How can a small protein grip a surface that is greasy in one place and polar right beside it? This site on a bacterial winged helix-turn-helix transcriptional regulator offers aromatic and aliphatic side chains to cover, next to charged and hydrogen-bonding groups that need new partners when they give up water.

Target sequence: MADLDYEKMSGFFKALGNPTRLRIVKELTEGEKCVGEVESSIRVSQANVSQHLTILKAHGIVDCRKEGNARCYYLRQTDLIKKILKLIESKEA

Starting minibinder, 89 residues: DEEEEEFIEYVLEAFLEEAEEYDGPENPPLLMLLLFLVALQAAIEFFDRERRRAGGGSRSDDEFDREWDRMWDRLTDRMMERFRELIRR

The two are predicted to dock like this:
């Protein structure tokens, strides 16, 4: 393995270390969702959801594809993300 | 800013304490992930405590997100500096 890529790891943690982005990521563990579906689930404005998804995509956590006129997002590292969320949720209880 | 410095100190102390107690395999990426989780939990606990003291202000979610990201970015930079020191040893 190449030596640890601190910049990529730092970006990954910066992108995940936001409560709203964690909620978005949790919604995407159920499968691909378009922006409107995410907005309905977490009660944050559509503009704000789009900004968070852009940050997540820039750091390689999510990717998107177009379905007609909508942008729909999915996780790139689903197994890792599920493990992280499970650890966070068990500690909060 | 005193509140910001208090936040960073609180989370960084938890980060470093866990790093000293780490008893798992020598695997820097795994250690960093575990330390990130500890730091995230400490930051959430810190903000929950501050909200109770302030009486639960009605700040918008957008303003909270921006303030959180500013503080988390600074904290992450400091955590990465301390992590680099840890793995040099």
């Amino acid at each position: 393995m190449a030596d640890l890529d601190y910049e990529k790891m730092s970006g990954f943690f910066k992108a995940l270390g936001n409560p709203t982005r964690l909620r978005i990521v949790k919604e995407l563990t159920e499968g691909e969702k378009c922006v409107g579906e995410v907005e309905s689930s977490i009660r944050v404005s559509q503009a704000n959801v789009s900004q968070h998804l852009t940050i997540l995509k820039a750091h390689g956590i999510v990717d998107c594809r177009k379905e007609g006129n909508a942008r729909c997002y999915y996780l790139r590292q689903t197994d890792l993300i599920k493990k992280i969320l499970k650890l966070i949720e068990s500690k909060e209880a | 800013d005193e509140e910001e410095e208090e936040f960073i100190e609180y989370v960084l102390e938890a980060f470093l304490e866990e790093a000293e107690e780490y008893d798992g395999p020598e695997n820097p990426p795994l250690l960093m992930l575990l330390l990130f989780l500890v730091a995230l939990q400490a930051a959430i606990e810190f903000f929950d405590r501050e909200r109770r003291r302030a009486g639960g202000g009605s700040r918008s979610d957008d303003e909270f997100d921006r303030e959180w990201d500013r503080m988390w970015d600074r904290l992450t930079d400091r955590m990465m500096e301390r992590f680099r020191e840890l793995i040099r040893r």

No binding was measured; all structures and outcomes here are computed predictions.

At the start, the binder's second helix lays hydrophobic side chains against target Phe13, Leu16 and Ile88. Its third helix runs from target Asn48 and His52, past Gly17 and Lys14, to Tyr6. Each trial modifies the best design so far and is compared with it, and substitutions carry forward only where stated.

Trial 1. What is the impact of P29I, D61F and M80T on binding strength?

Prediction: Binding strength decreases. Binder Met80 rests against target Tyr6 and Ser10, which the shorter threonine hardly reaches. That loss may outweigh the new contact between binder Phe61 and target Val44, though the three effects cannot be separated.

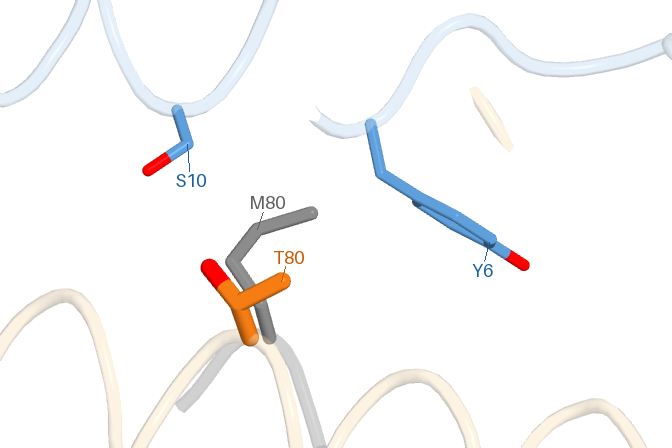
M80T beside target Tyr6 and Ser10, with the old side chain gray, the new one orange and target residues blue. Only one of the repeated predictions is pictured each time, with dashes for its possible hydrogen bonds; the text goes by what most predictions agree on, which may be fewer bonds.

Trial 2. Is W68Y an upgrade?

Prediction: No, more of a sidegrade. Like tryptophan, tyrosine at this third-helix position hydrogen-bonds to the backbone of target Gly17 and covers Gly17, Asn18 and Pro19. Either polar aromatic seems adequate in this design.

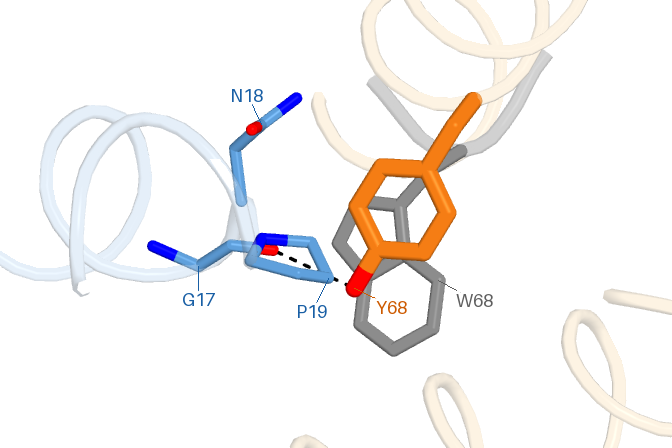
W68Y beside target Gly17, Asn18 and Pro19.

Trial 3. What binding outcome is expected from F36A, L40F and D65F?

Prediction: Likely greatly impaired, with no reliable placement of the binder. Alanine removes the ring that met target Phe13 and Leu16, binder Phe40 adds bulk near target Gly17, and binder Phe65 cannot hydrogen-bond to target Thr20 or His52. Any of these could contribute.

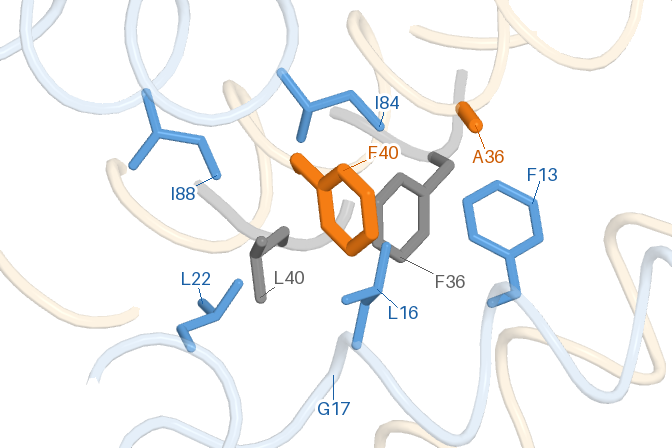
L40F and F36A with target Phe13, Leu16, Gly17, Leu22 and Ile88.

Trial 4. Is complex formation favoured or disfavoured by P29L?

Prediction: Neither. Early in the binder's second helix, leucine meets target Met9 where proline met Leu4, apparently an even exchange of hydrophobic contacts.

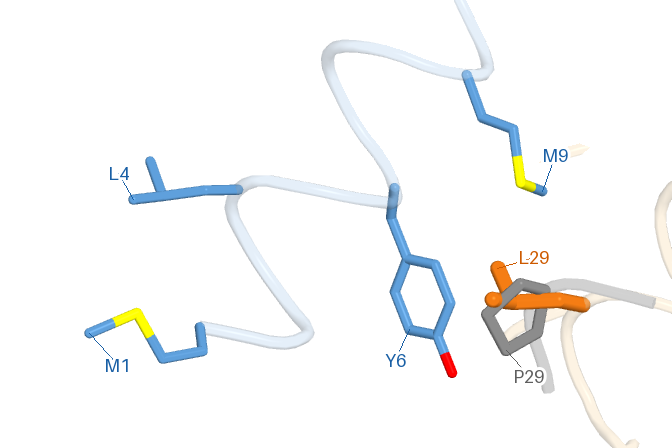
P29L with target Met1, Leu4, Tyr6 and Met9.

Trial 5. Are I44Y, D65N and D69Q a worry for binding, or not?

Prediction: They are; binding worsens greatly, and the complex cannot be modelled with confidence. Binder Ile44 had no steady partner, but Asp65 hydrogen-bonded to target Thr20 and His52, and binder Asp69 formed a salt bridge with target Arg21. Neutralizing both acids is a plausible cause.

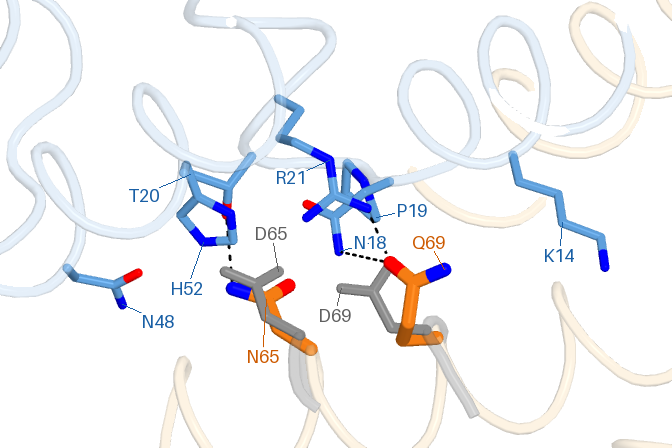
D65N and D69Q with target Asn18, Thr20, Arg21 and His52.

Trial 6. Does I44T leave binding unchanged?

Prediction: Yes, essentially unchanged. Neither isoleucine nor threonine at this second-helix position touches the target consistently, which probably explains the tolerance.

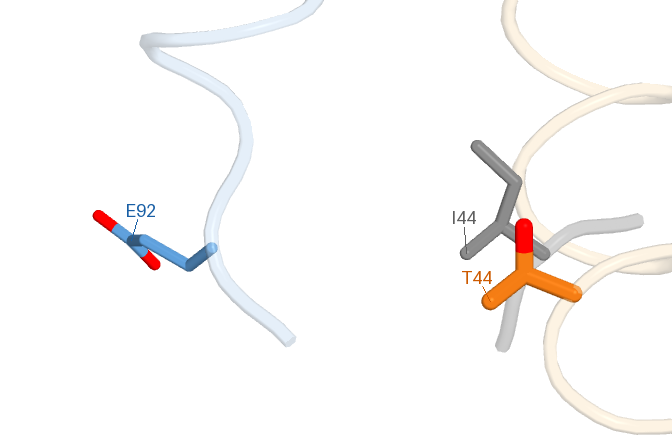
I44T with target Glu92.

Trial 7. How do F36M, D62H and D65H affect binding strength?

Prediction: It decreases sharply, leaving no dependable binding arrangement. A flexible chain replaces the ring against target Phe13 and Leu16, while bulkier histidines replace acids that hydrogen-bonded to target Asn48, Thr20 and His52. Both the hydrophobic and polar patches may suffer.

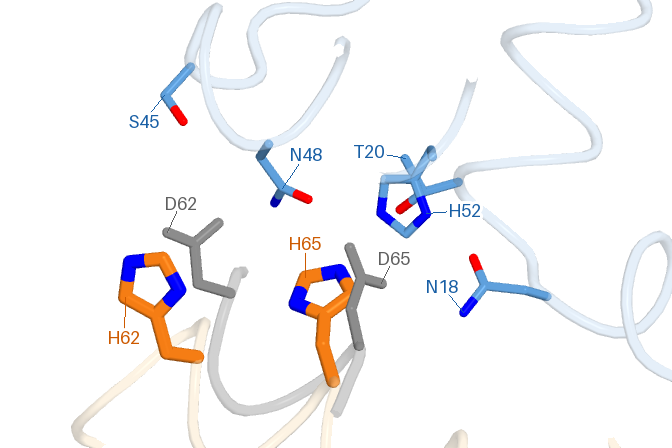
D65H and D62H, laid onto the earlier design's pose, with target Thr20, Asn48 and His52.

Trial 8. Is W72L an upgrade?

Prediction: No, it performs about the same. Leucine on the third helix loses tryptophan's hydrogen bond to the backbone of target Phe13, but nestles against Phe13, Lys14 and Gly17. That bond appears dispensable.

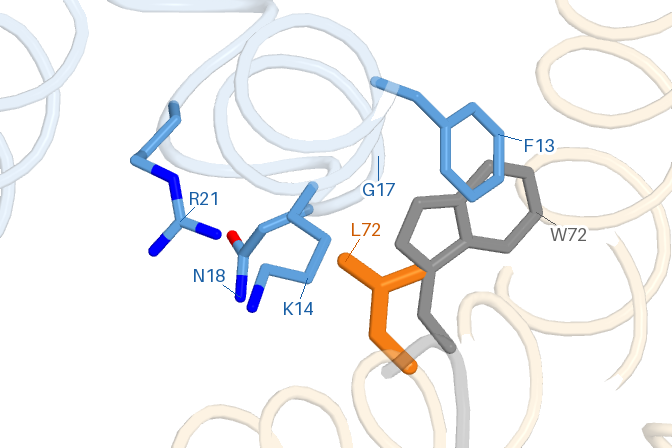
W72L beside target Phe13, Lys14 and Gly17.

Trial 9. How should binding with T76Q compare with the best design so far?

Prediction: Likely comparable. The longer glutamine keeps the contact with target Lys14 and adds hydrogen bonds to Ser10. Meanwhile binder Trp72 loses its bond to the target backbone, so gains and losses may cancel.

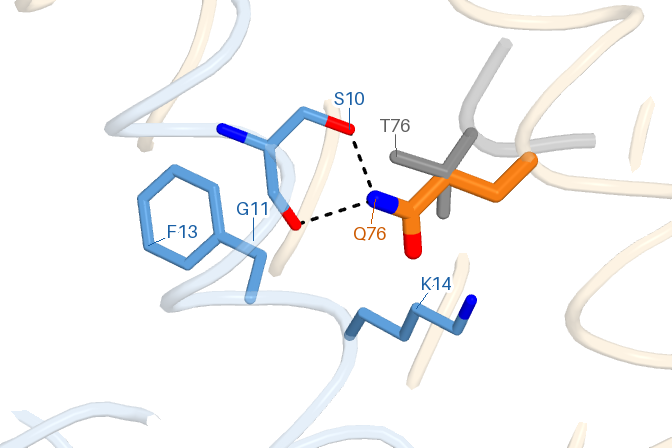
T76Q beside target Ser10 and Lys14.

Trial 10. Does W72F favour or disfavour complex formation?

Prediction: It is strongly favoured, and W72F carries forward. Phenylalanine gives up the hydrogen bond to target Phe13 but stays against Lys14 and Gly17, while binder Phe36 gains target Ile88 and binder Pro28 gains target Tyr6. Since leucine brought no benefit, a compact, flat ring may be what suits the surface around this glycine.

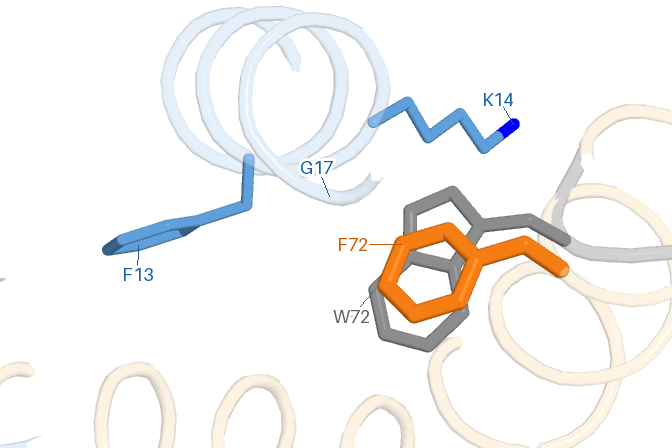
W72F beside target Phe13, Lys14 and Gly17.

Trial 11. Do L37K, A42G and W68Y give cause for concern, or not?

Prediction: They do; binding worsens. Binder position 37 trades target Ile88 for Lys91, while binder Tyr68 retains the bond to target Gly17. Binder position 42 has no steady partner, although glycine could loosen its helix. No single cause is isolated.

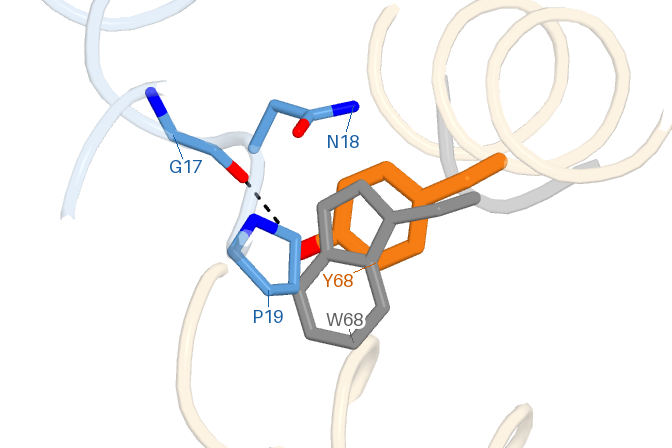
W68Y with target Gly17, Asn18 and Pro19.

Trial 12. Do F36L, D61Q and F64W leave binding unchanged?

Prediction: No, binding goes far down. Binder Phe36 spanned target Phe13, Leu16, Gly17 and Ile88, whereas leucine reaches only Phe13. This shrinkage may outweigh the new hydrogen bond from binder Gln61 to target Thr20, and binder Trp64 adds no lasting contact.

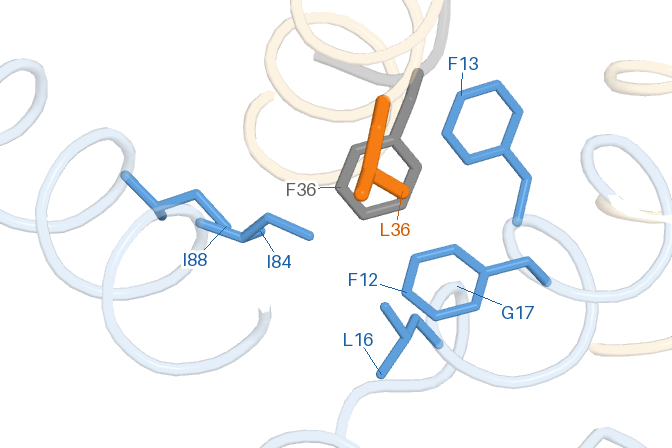
F36L among target Phe13, Leu16, Gly17 and Ile88.

Trial 13. What does D65N do to binding strength?

Prediction: It decreases greatly. Aspartate hydrogen-bonded to target Thr20, Asn48 and His52; asparagine bonds to Asn18 and Thr20 and only rests against His52. Binder Phe36 also loses target Leu16. The charged carboxylate may anchor this polar patch better than a neutral amide.

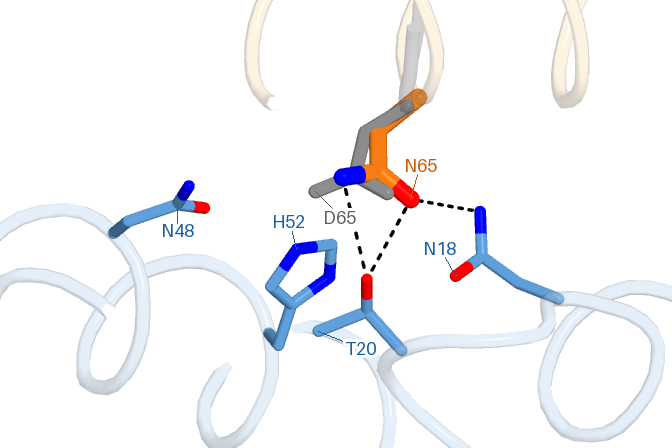
D65N among target Asn18, Thr20, Asn48 and His52.

Trial 14. Is the combination of Y22R, L37K and D65N an upgrade?

Prediction: Yes, an upgrade, and all three carry forward. Arg22 on the binder's first helix reaches target Ala93, where tyrosine had no steady contact. Binder Lys37 leaves target Ile88 to touch Ala93 and hydrogen-bond to the backbones of Ser90 and Glu92. Binder Asn65 bonds as in trial 13, where it hurt, so the two long, basic side chains together probably supply the gain.

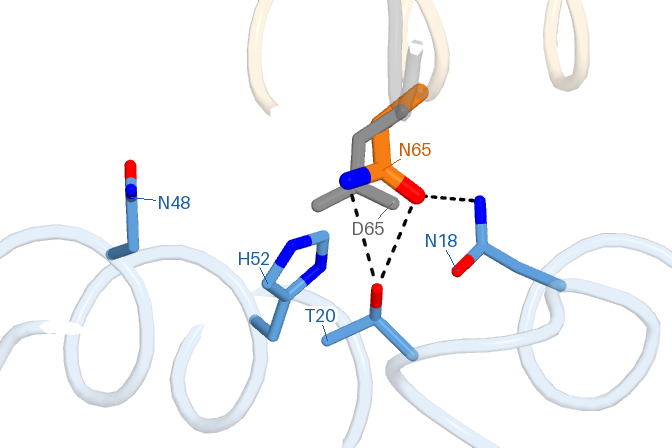
D65N with target Asn18, Thr20, Asn48 and His52.

Trial 15. What is the expected binding outcome of F36S, D69S and F83Y?

Prediction: Likely severely impaired, and the binder's placement becomes uncertain. Small, polar serines replace both the ring in the target's hydrophobic patch and the acid paired with target Arg21. These seem likelier causes than the hydroxyl added near target Tyr6.

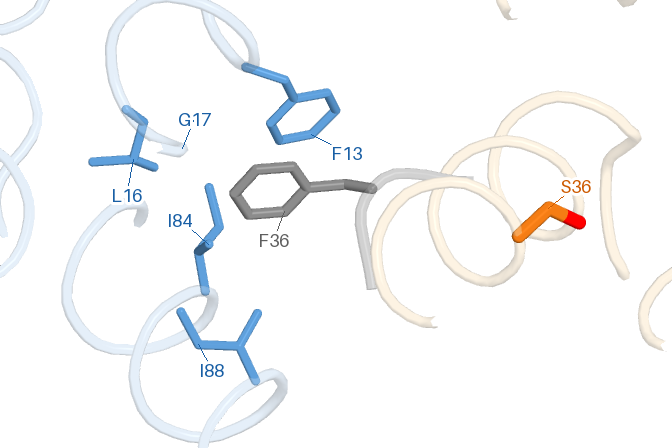
F36S, laid onto the earlier design's pose, with target Phe13, Leu16, Ile84 and Ile88.

Trial 16. Is complex formation favoured or disfavoured by F7R, M32L and W68Y?

Prediction: Disfavoured. Binder Leu32 loses methionine's contact with target Met9, binder Tyr68 keeps the bond to target Gly17, and binder position 7 still has no steady partner. The whole binder shifts, making the loss hard to assign.

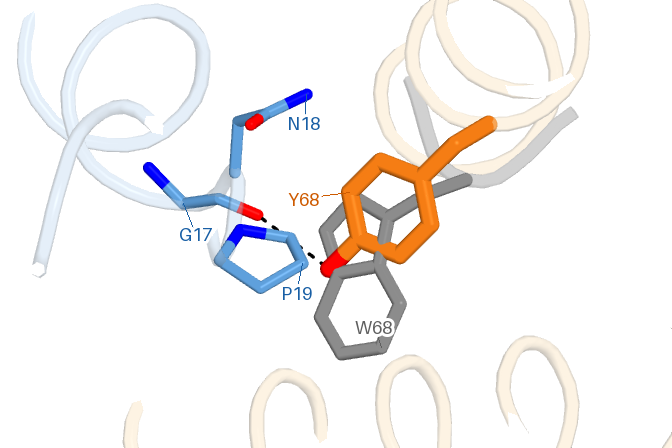
W68Y near target Gly17, Asn18 and Pro19.

Trial 17. Are L40V, F46Y and F83I anything to worry about, or not?

Prediction: No, they seem to leave binding alone. Binder Val40 only grazes target Ile88, where leucine also met Gly17 and Leu22. Binder position 83 loses target Tyr6, and position 46 remains without a regular partner. The contacts do not explain why these losses cost so little.

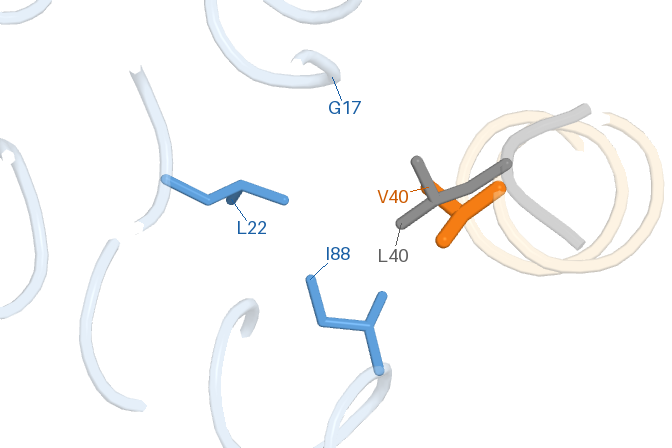
L40V with target Gly17, Leu22 and Ile88.

Trial 18. Does W68Y alone leave binding unchanged?

Prediction: No, binding drops steeply. Tyrosine preserves the bond to target Gly17 and the contacts with Asn18 and Pro19, though binder Met32 loses target Tyr6. So small a change hardly explains the drop. The contrast with trial 2 suggests that tolerance depends on the rest of the binder.

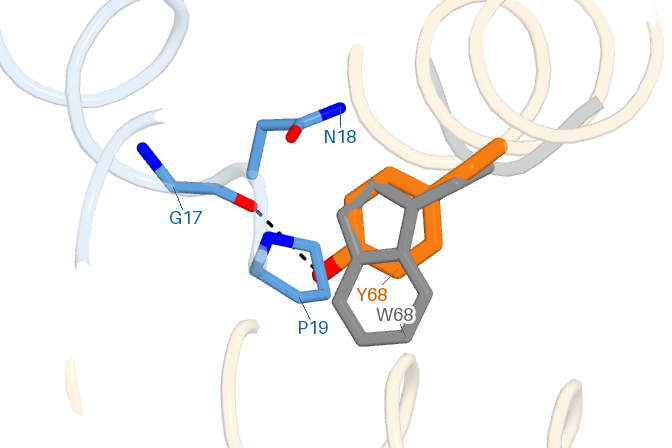
W68Y alongside target Gly17, Asn18 and Pro19.

Trial 19. What impact does I44V have on binding strength?

Prediction: It is essentially unaffected. Valine, like isoleucine and threonine here, finds no consistent target partner. Binder Lys37 loses its bond to target Ser90 at no evident cost.

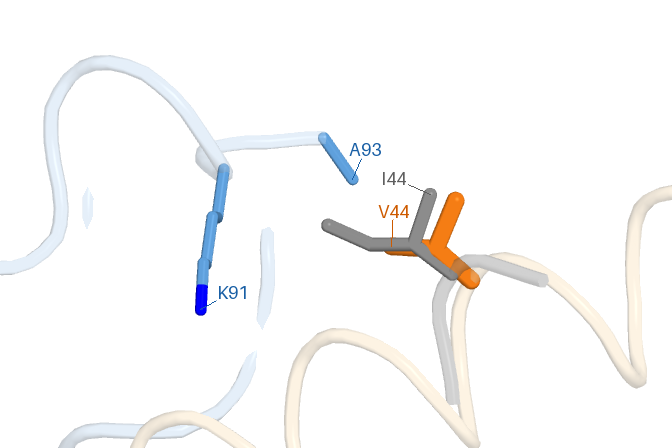
I44V with target Lys91 and Ala93.

The best design overall comes from trial 14. It carries Y22R, L37K, D65N and W72F, has a confidently modelled interface, and is predicted to bind far better than the start.

Final sequence: DEEEEEFIEYVLEAFLEEAEERDGPENPPLLMLLLFKVALQAAIEFFDRERRRAGGGSRSDDEFNREWDRMFDRLTDRMMERFRELIRR

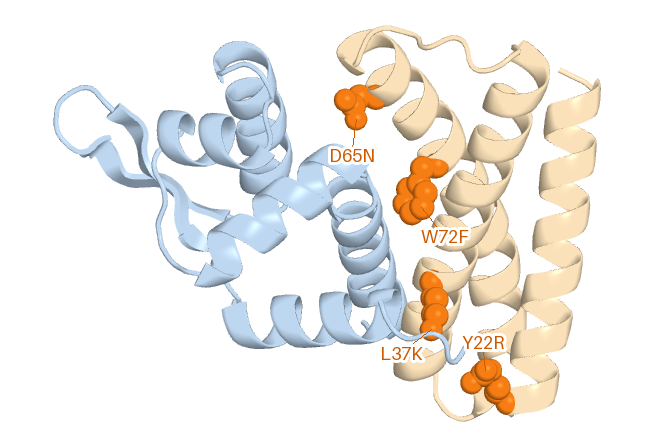
The final complex, with the target pale blue, the binder pale orange and side chains that differ from the start as orange spheres.

The predictions favour an aromatic centre on the binder: Phe36 against target Phe13, Leu16 and Ile88; phenylalanine at binder position 72 over target Lys14 and Gly17; and tryptophan at binder position 68, bonded to the target backbone. Around it they favour polar partners, with binder Asp62 facing target Asn48, binder Asp69 facing target Arg21, and binder Arg22 and Lys37 together reaching the target's C-terminal end. Binder position 65 appears to need a small hydrogen-bonding side chain; although the final design has asparagine, aspartate wins the only direct comparison.

The predictions argue against tyrosine at binder position 68 in the final design. They also discourage shrinking binder Phe36 or replacing Asp62 and Asp69, though that evidence comes only from combined substitutions. Binder position 44 accepts threonine or valine without benefit.